Mutating a nanobody against an alphaproteobacterial aldolase

The starting design is a 118-residue nanobody (VHH) with no well-defined position on its target, so there are no reliable contacts to build on. The target is an aldolase from Alphaproteobacteria, possibly just one domain of it. Nothing here is measured in a lab: the structures are predicted, and each outcome is computed from the modelled interface.

Target sequence: MANMQDREKAFESKFALDEELKFKAEVRRNKLVGLWAAGLLGKADADAYAKEVVAADFEEAGHEDVVRKLRADFDAAGISQSDDDIRLKMLELLSEAVTQIQNG

Starting nanobody: QVKLEESGGGLVQAGGSLRLSCAASGSTSDIMTVGWFRQAPGKEREFVADIGWIVGRTYYADSVKGRFTIYRDNYKNTVYLQMNSLKPEDTAVYYCNAEGFTGGTRYWGQGTQVTVSS

This is the structural model for those sequences.
């Protein structure tokens, strides 16, 4: 199985010439990550939480602000998720986000 | 539903500037991104610039970097495209495009003509 860095590199290569699709895929990935986390956190309004997660990613295409937010929220709720667990889920959901963008 | 209305197009000499506006109305809380595409006669529609609705991160096509700036005013539900150092090659109909949270829903404006004369 390719490691997380190999999977991220494949994503960047696939979309190097399509800047719009890359940008939209990353934004949609953060929405999907937020919905996943809202489910674990038991949020009554999952969409509102997902928007918080999208808002957390204000730096250049990095995802570490999102990881930091989710870790803080999971820790406060007593939910066991490591940084690497979160990063792996984010990569998984990036693939789904690409599919949604291409099919939409 | 989200509705998009473009304005600000027109005729300008090469080297000049224009500012396009895209006003969003309706279910604007569903918007994830707003951006601009353009289509010259006989060519395929091409990406120009995008901005995140919530966080304001931006992306530009290589052909416009350094000349065009996209920015937003969420109080007015409006995204702007400042186009500087315009070239005849920038002549096109410019379309506003938004992507929503719900599925792959996309919204398009009717377009605004930009014509750059030499």
């Amino acid at each position: 199985m390719a490691n997380m860095q190999d999977r991220e590199k494949a994503f960047e290569s696939k979309f190097a010439l399509d800047e719009e699709l890359k940008f939209k895929a990353e934004v949609r990935r953060n929405k999907l990550v937020g919905l996943w986390a809202a489910g674990l956190l038991g949020k009554a309004d999952a969409d509102a939480y997902a928007k918080e997660v999208v808002a957390a990613d204000f730096e250049e295409a990095g995802h570490e602000d999102v990881v930091r937010k989710l870790r803080a929220d999971f820790d406060a709720a007593g939910i066991s998720q490591s940084d690497d667990d979160i990063r792996l889920k984010m990569l998984e959901l990036l693939s789904e986000a690409v599919t949604q963008i291409q099919n939409g | 539903q989200v509705k998009l209305e473009e304005s600000g197009g027109g005729l300008v000499q090469a080297g000049g500037s224009l500012r396009l506006s895209c006003a969003a109305s309706g279910s604007t809380s569903d918007i994830m991104t707003v951006g601009w595409f353009r289509q010259a006669p006989g060519k395929e529609r091409e990406f120009v610039a995008d901005i995140g609705w919530i966080v304001g991160r931006t992306y530009y096509a290589d052909s416009v970097k350094g000349r065009f700036t996209i920015y937003r005013d969420n109080y007015k539900n409006t995204v702007y495209l400042q186009m500087n150092s315009l070239k005849p090659e920038d002549t096109a109909v410019y379309y506003c495009n938004a992507e929503g949270f719900t599925g792959g829903t996309r919204y398009w404006g009717q377009g605004t003509q930009v014509t750059v004369s030499s």

Numbering runs sequentially along each chain, without an antibody scheme. Each round mutates the working design, meaning the best one so far, and is compared with it.

Round 1. Mutating Val55 to Tyr in CDR2 and Glu99 to Lys in CDR3 is predicted to destabilize the complex. One change adds an aromatic ring and the other reverses a charge, but the nanobody still has no settled pose, so neither can be singled out. Both are dropped.

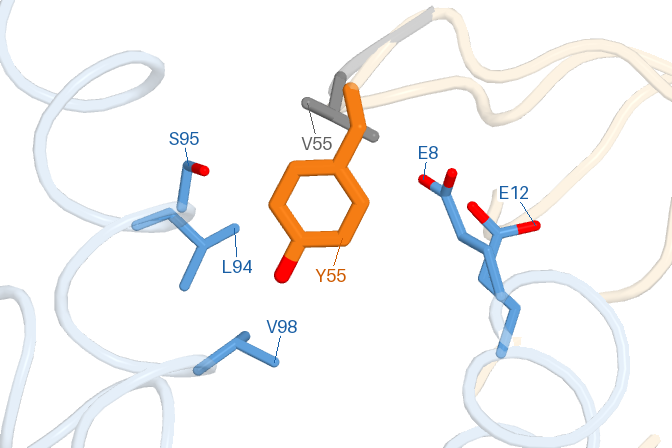
Val55 to Tyr, with the old binder overlaid on the new pose near target Glu8, Glu12 and Leu94; close-ups show the old side chain in gray, the new in orange and target residues in blue. Each close-up shows one of several predicted models, with close polar atoms joined by dashes; the text counts only contacts that most of the models share.

Round 2. Ile54 to Val in CDR2, with Glu99 to Leu, is also predicted to destabilize the complex. This trims a hydrophobic side chain and removes a negative charge. Placement remains uncertain, leaving no contacts to explain the result, and the starting design stays.

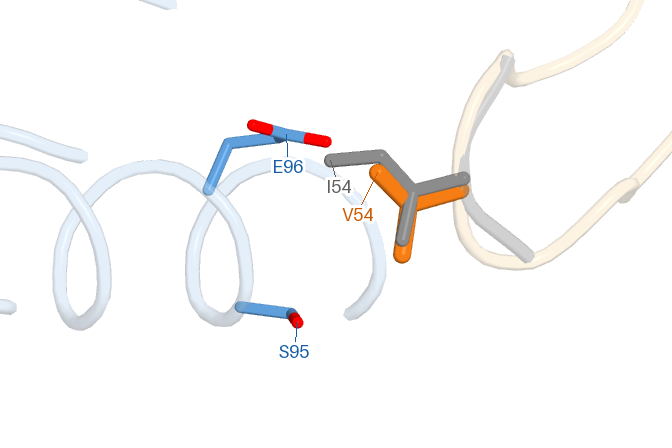
Ile54 to Val, with the old binder overlaid on the new pose near target Ser95 and Glu96.

Round 3. Ser29 to Pro in CDR1 comes with Tyr59 to Gln in CDR2, and the predicted effect is destabilizing. Proline constrains the backbone, while glutamine gives up a broad aromatic surface. Either could be responsible, and neither is kept.

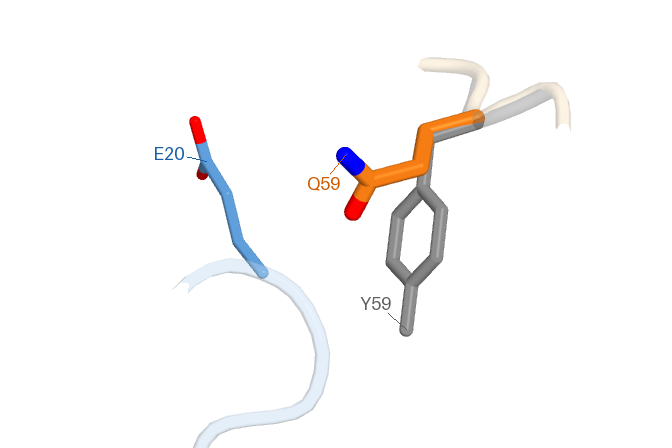
Tyr59 to Gln, with the old binder overlaid on the new pose near target Glu20.

Round 4. Thr33 to Val in CDR1 is predicted to leave stability about unchanged. Swapping the hydroxyl for a methyl preserves the shape, and the model now places Val33 against target Phe23. That is a reasonable hydrophobic pairing, but it brings no clear gain, so Thr33 stays.

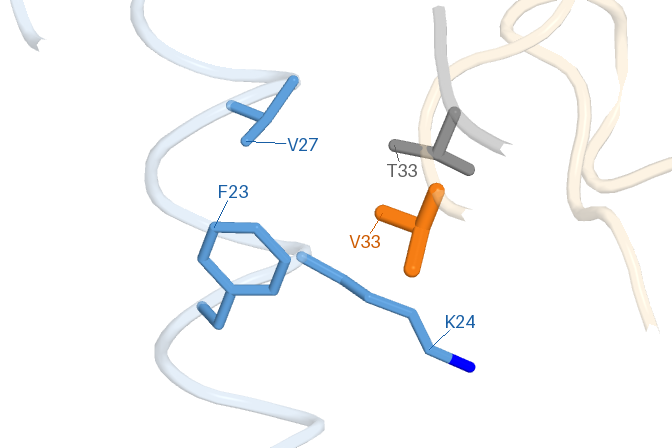
Thr33 to Val, beside target Phe23, Lys24 and Val27.

Round 5. Two CDR2 mutations, Val55 to Gly and Arg57 to Ile, are together predicted to destabilize the complex. The loop loses a hydrophobic side chain and a charged hydrogen-bond donor. With no dependable pose, their effects cannot be separated, and both are discarded.

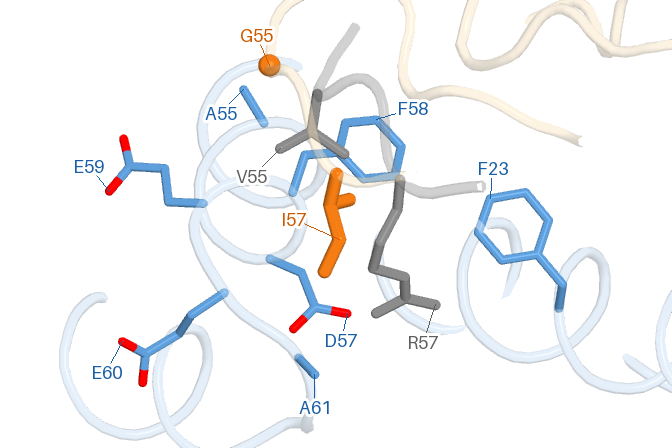
Val55 to Gly and Arg57 to Ile, with target Phe23, Ala55 and Asp57 through Ala61.

Round 6. With Gly52 to Lys in CDR2, the prediction is a less stable complex. A long, charged side chain may be hard to fit where there was none, though the unsettled pose makes that a guess. Gly52 remains.

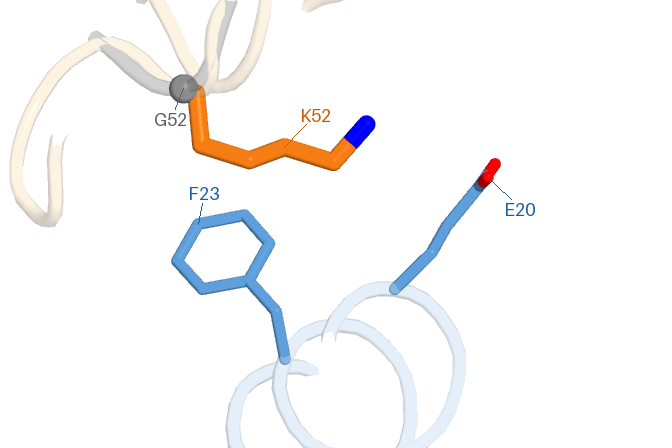
Gly52 to Lys, with the old binder overlaid on the new pose near target Glu20 and Phe23.

Round 7. Thr33 to Asn is predicted to destabilize the complex and is not kept. There are no trustworthy contacts to read. Since valine is tolerated here, the position may prefer the compact, beta-branched shape that threonine and valine share.

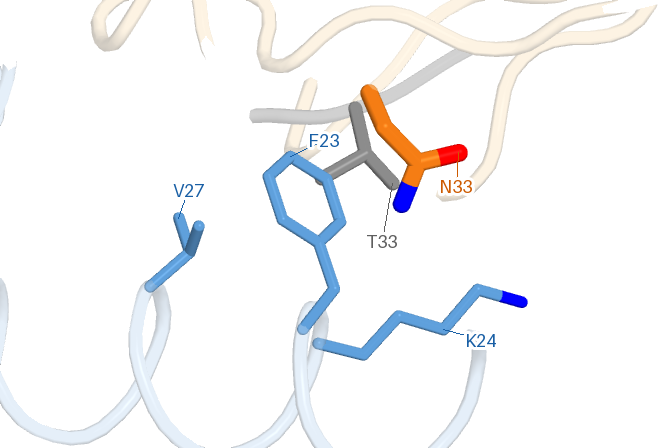
Thr33 to Asn, beside target Phe23, Lys24 and Val27.

Round 8. Lengthening Asp50 to Glu in CDR2 has a destabilizing predicted effect. The charge is the same, so reach or flexibility may matter, but the placement is too uncertain to say. The starting sequence is still the working design.

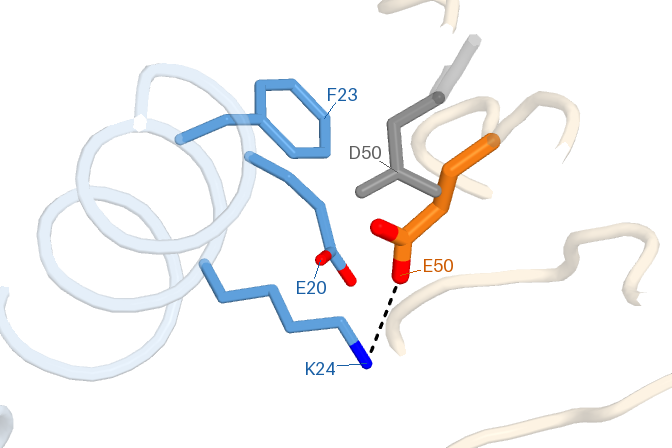
Asp50 to Glu, near target Glu20, Phe23 and Lys24.

Round 9. Gly100 to Leu in CDR3 is predicted to stabilize the complex. The nanobody now takes a defined pose, with a backbone hydrogen bond between Leu100 and target Arg28. The leucine side chain shows no packing against the target, so the benefit may come from replacing a flexible glycine and steadying the loop. This becomes the working design.

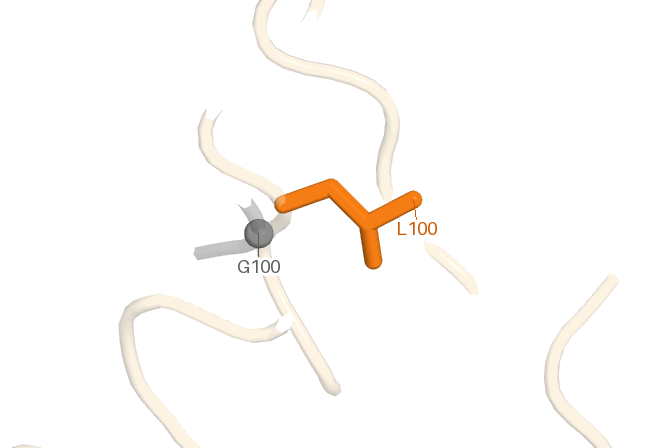
Gly100 to Leu, with no target residue close enough to be drawn.

Round 10. Next door in CDR3, Phe101 to Tyr is predicted to destabilize the complex. Both rings lie against target Val27, Arg28 and Lys31, and both residues keep a backbone hydrogen bond to Arg28. Elsewhere, the backbone hydrogen bond between binder Ser29 and target Lys51 disappears. The added hydroxyl may fit poorly against this patch, and Phe101 is retained.

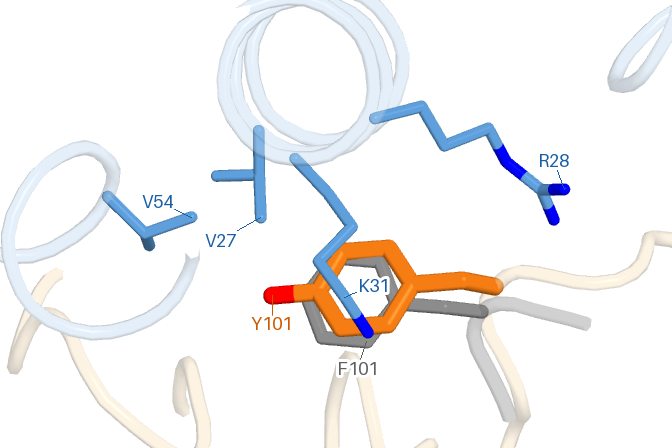
Phe101 to Tyr, with target Val27, Arg28, Lys31 and Val54.

Round 11. Gly103 to Pro in CDR3 is predicted to stabilize the complex strongly. Glycine makes no consistent contact, whereas proline rests against target Gln100. Binder Arg57 also gains hydrogen bonds to the backbone of target Asp57 and Glu59. Binder Arg106 no longer sits near the like-charged target Lys24, although Phe101 loses its packing against Arg28. A stiffer CDR3 plausibly seats the whole nanobody better. Pro103 joins Leu100 in the working design.

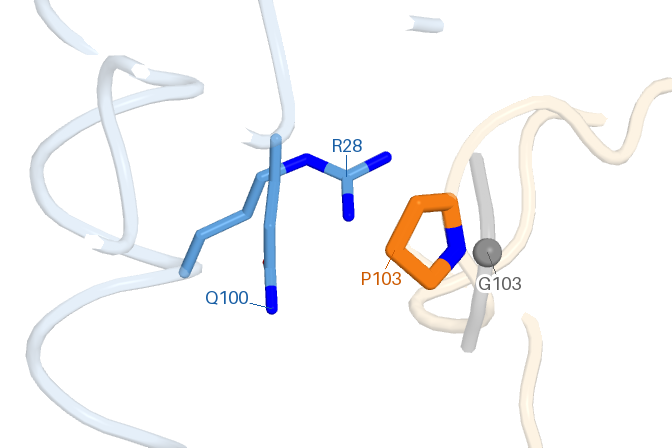
Gly103 to Pro, near target Arg28 and Gln100.

Round 12. Ile54 to Pro in CDR2 brings a large predicted destabilization. Isoleucine covers target Lys51, Val54 and Ala55, while proline no longer reaches Ala55. Binder Asp50 loses its salt bridge to target Lys24 and shifts its packing from Glu20 to Phe23. Binder Phe47 now meets Glu20, and Arg57 loses its hydrogen bond to the Glu59 backbone. Such scattered changes suggest that proline distorts the loop and shifts the binder. Ile54 stays.

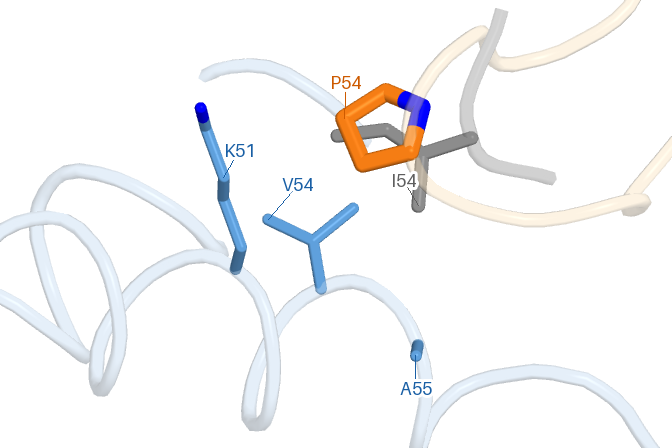
Ile54 to Pro, beside target Lys51, Val54 and Ala55.

Round 13. Phe101 to Val is predicted to destabilize the complex severely. Phenylalanine lies across target Val27 and Lys31, with its backbone hydrogen bond to Arg28, but with valine the defined pose is lost altogether. Hydrophobicity alone seems insufficient, and the ring's size and flat face probably anchor CDR3. The mutation is rejected.

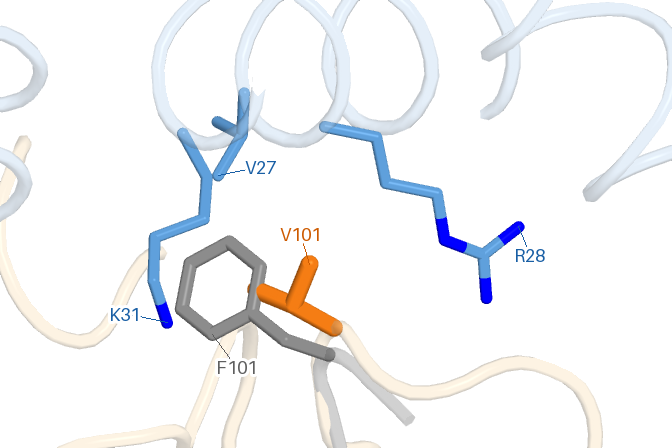
Phe101 to Val, with target Val27, Arg28 and Lys31.

Round 14. Phe101 to Tyr, now with Pro103 present, is again predicted to destabilize the complex. Its contacts with target Val27, Lys31 and Arg28 survive, but binder Arg57 loses its hydrogen bond to the backbone of target Asp57. Both tyrosine variants lose a hydrogen bond in another loop, hinting that the hydroxyl nudges the pose. The local contacts do not explain it, and Phe101 stays.

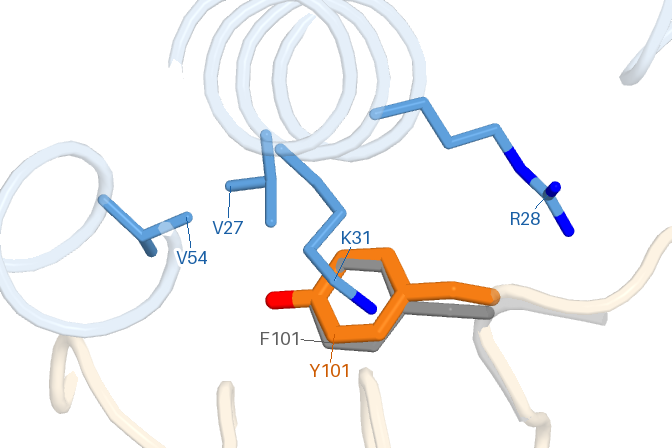
Phe101 to Tyr in the Pro103 background, with target Val27, Arg28, Lys31 and Val54.

Round 15. Arg57 to Ile, this time alone, is predicted to make the complex less stable. Arginine lies against target Phe23 and Glu60 and hydrogen-bonds to the backbone of target Asp57, Phe58 and Glu59. Isoleucine touches Phe23 and Phe58, but its side chain cannot donate hydrogen bonds. This acidic target loop appears to suit a long, positive donor, so Arg57 is kept.

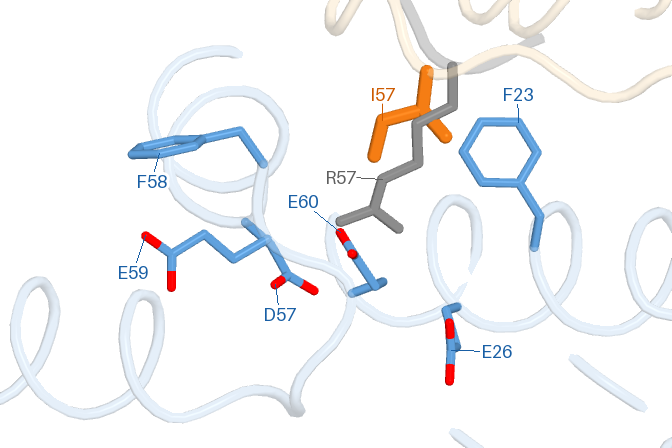
Arg57 to Ile, with target Phe23, Glu26 and Asp57 through Glu60.

Round 16. Ser29 to Asp in CDR1 and Gly56 to Pro in CDR2 are jointly predicted to stabilize the complex. Asp29 keeps the backbone hydrogen bond to target Lys51 and adds a salt bridge to it. Position 56 has no lasting target contact either way, though proline may stiffen the loop. Binder Phe101 regains its packing against Arg28, and Arg106 returns near target Lys24. Both mutations are kept, but neither is tested alone, so the credit belongs to the pair.

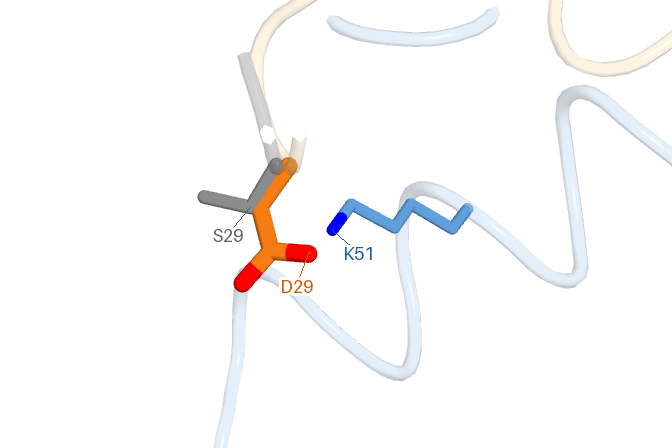
Ser29 to Asp, beside target Lys51.

The best design overall carries Ser29 to Asp, Gly56 to Pro, Gly100 to Leu and Gly103 to Pro. Its complex is predicted to be far more stable than the starting one, with a confidently modelled interface.

Final nanobody: QVKLEESGGGLVQAGGSLRLSCAASGSTDDIMTVGWFRQAPGKEREFVADIGWIVPRTYYADSVKGRFTIYRDNYKNTVYLQMNSLKPEDTAVYYCNAELFTPGTRYWGQGTQVTVSS

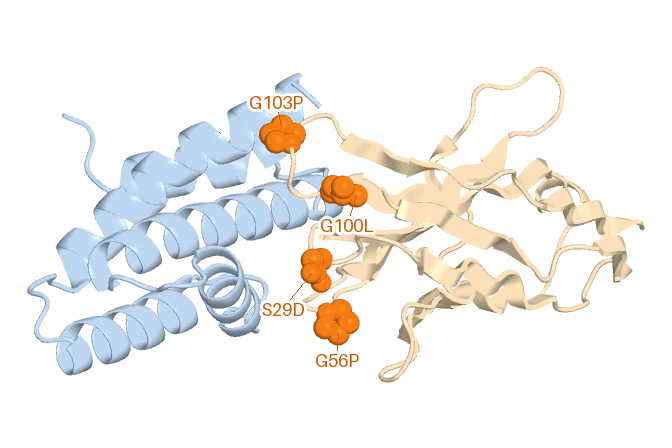
The whole final complex, with the target in pale blue, the binder in pale orange and side chains that differ from the start as orange spheres.

For this target, the predictions favor a binder that combines hydrophobic packing with acidic partners for the basic helical face. Phenylalanine at binder position 101 covers target Val27, Arg28 and Lys31. Isoleucine at 54 and valine at 55 cover target Val54 and Ala55, while arginine at 57 reaches the acidic loop. Binder Asp29 pairs with target Lys51, Asp30 with Lys31, Asp50 with Lys24, and Glu99 with Lys24 and Arg28. Binder Met32, Thr33 and Tyr59 add packing along the helix spanning target Glu19 to Arg28. Several of these roles rest on modelled contacts alone, without an isolated mutation to test them.

The predictions also favor replacing the CDR3 glycines, with leucine at 100 and proline at 103. Proline needs the right site, since it carries a heavy predicted cost at 54. The other changes they argue against are valine or tyrosine at 101, isoleucine at 57 and, on weaker structural evidence, asparagine at 33, glutamate at 50 and lysine at 52.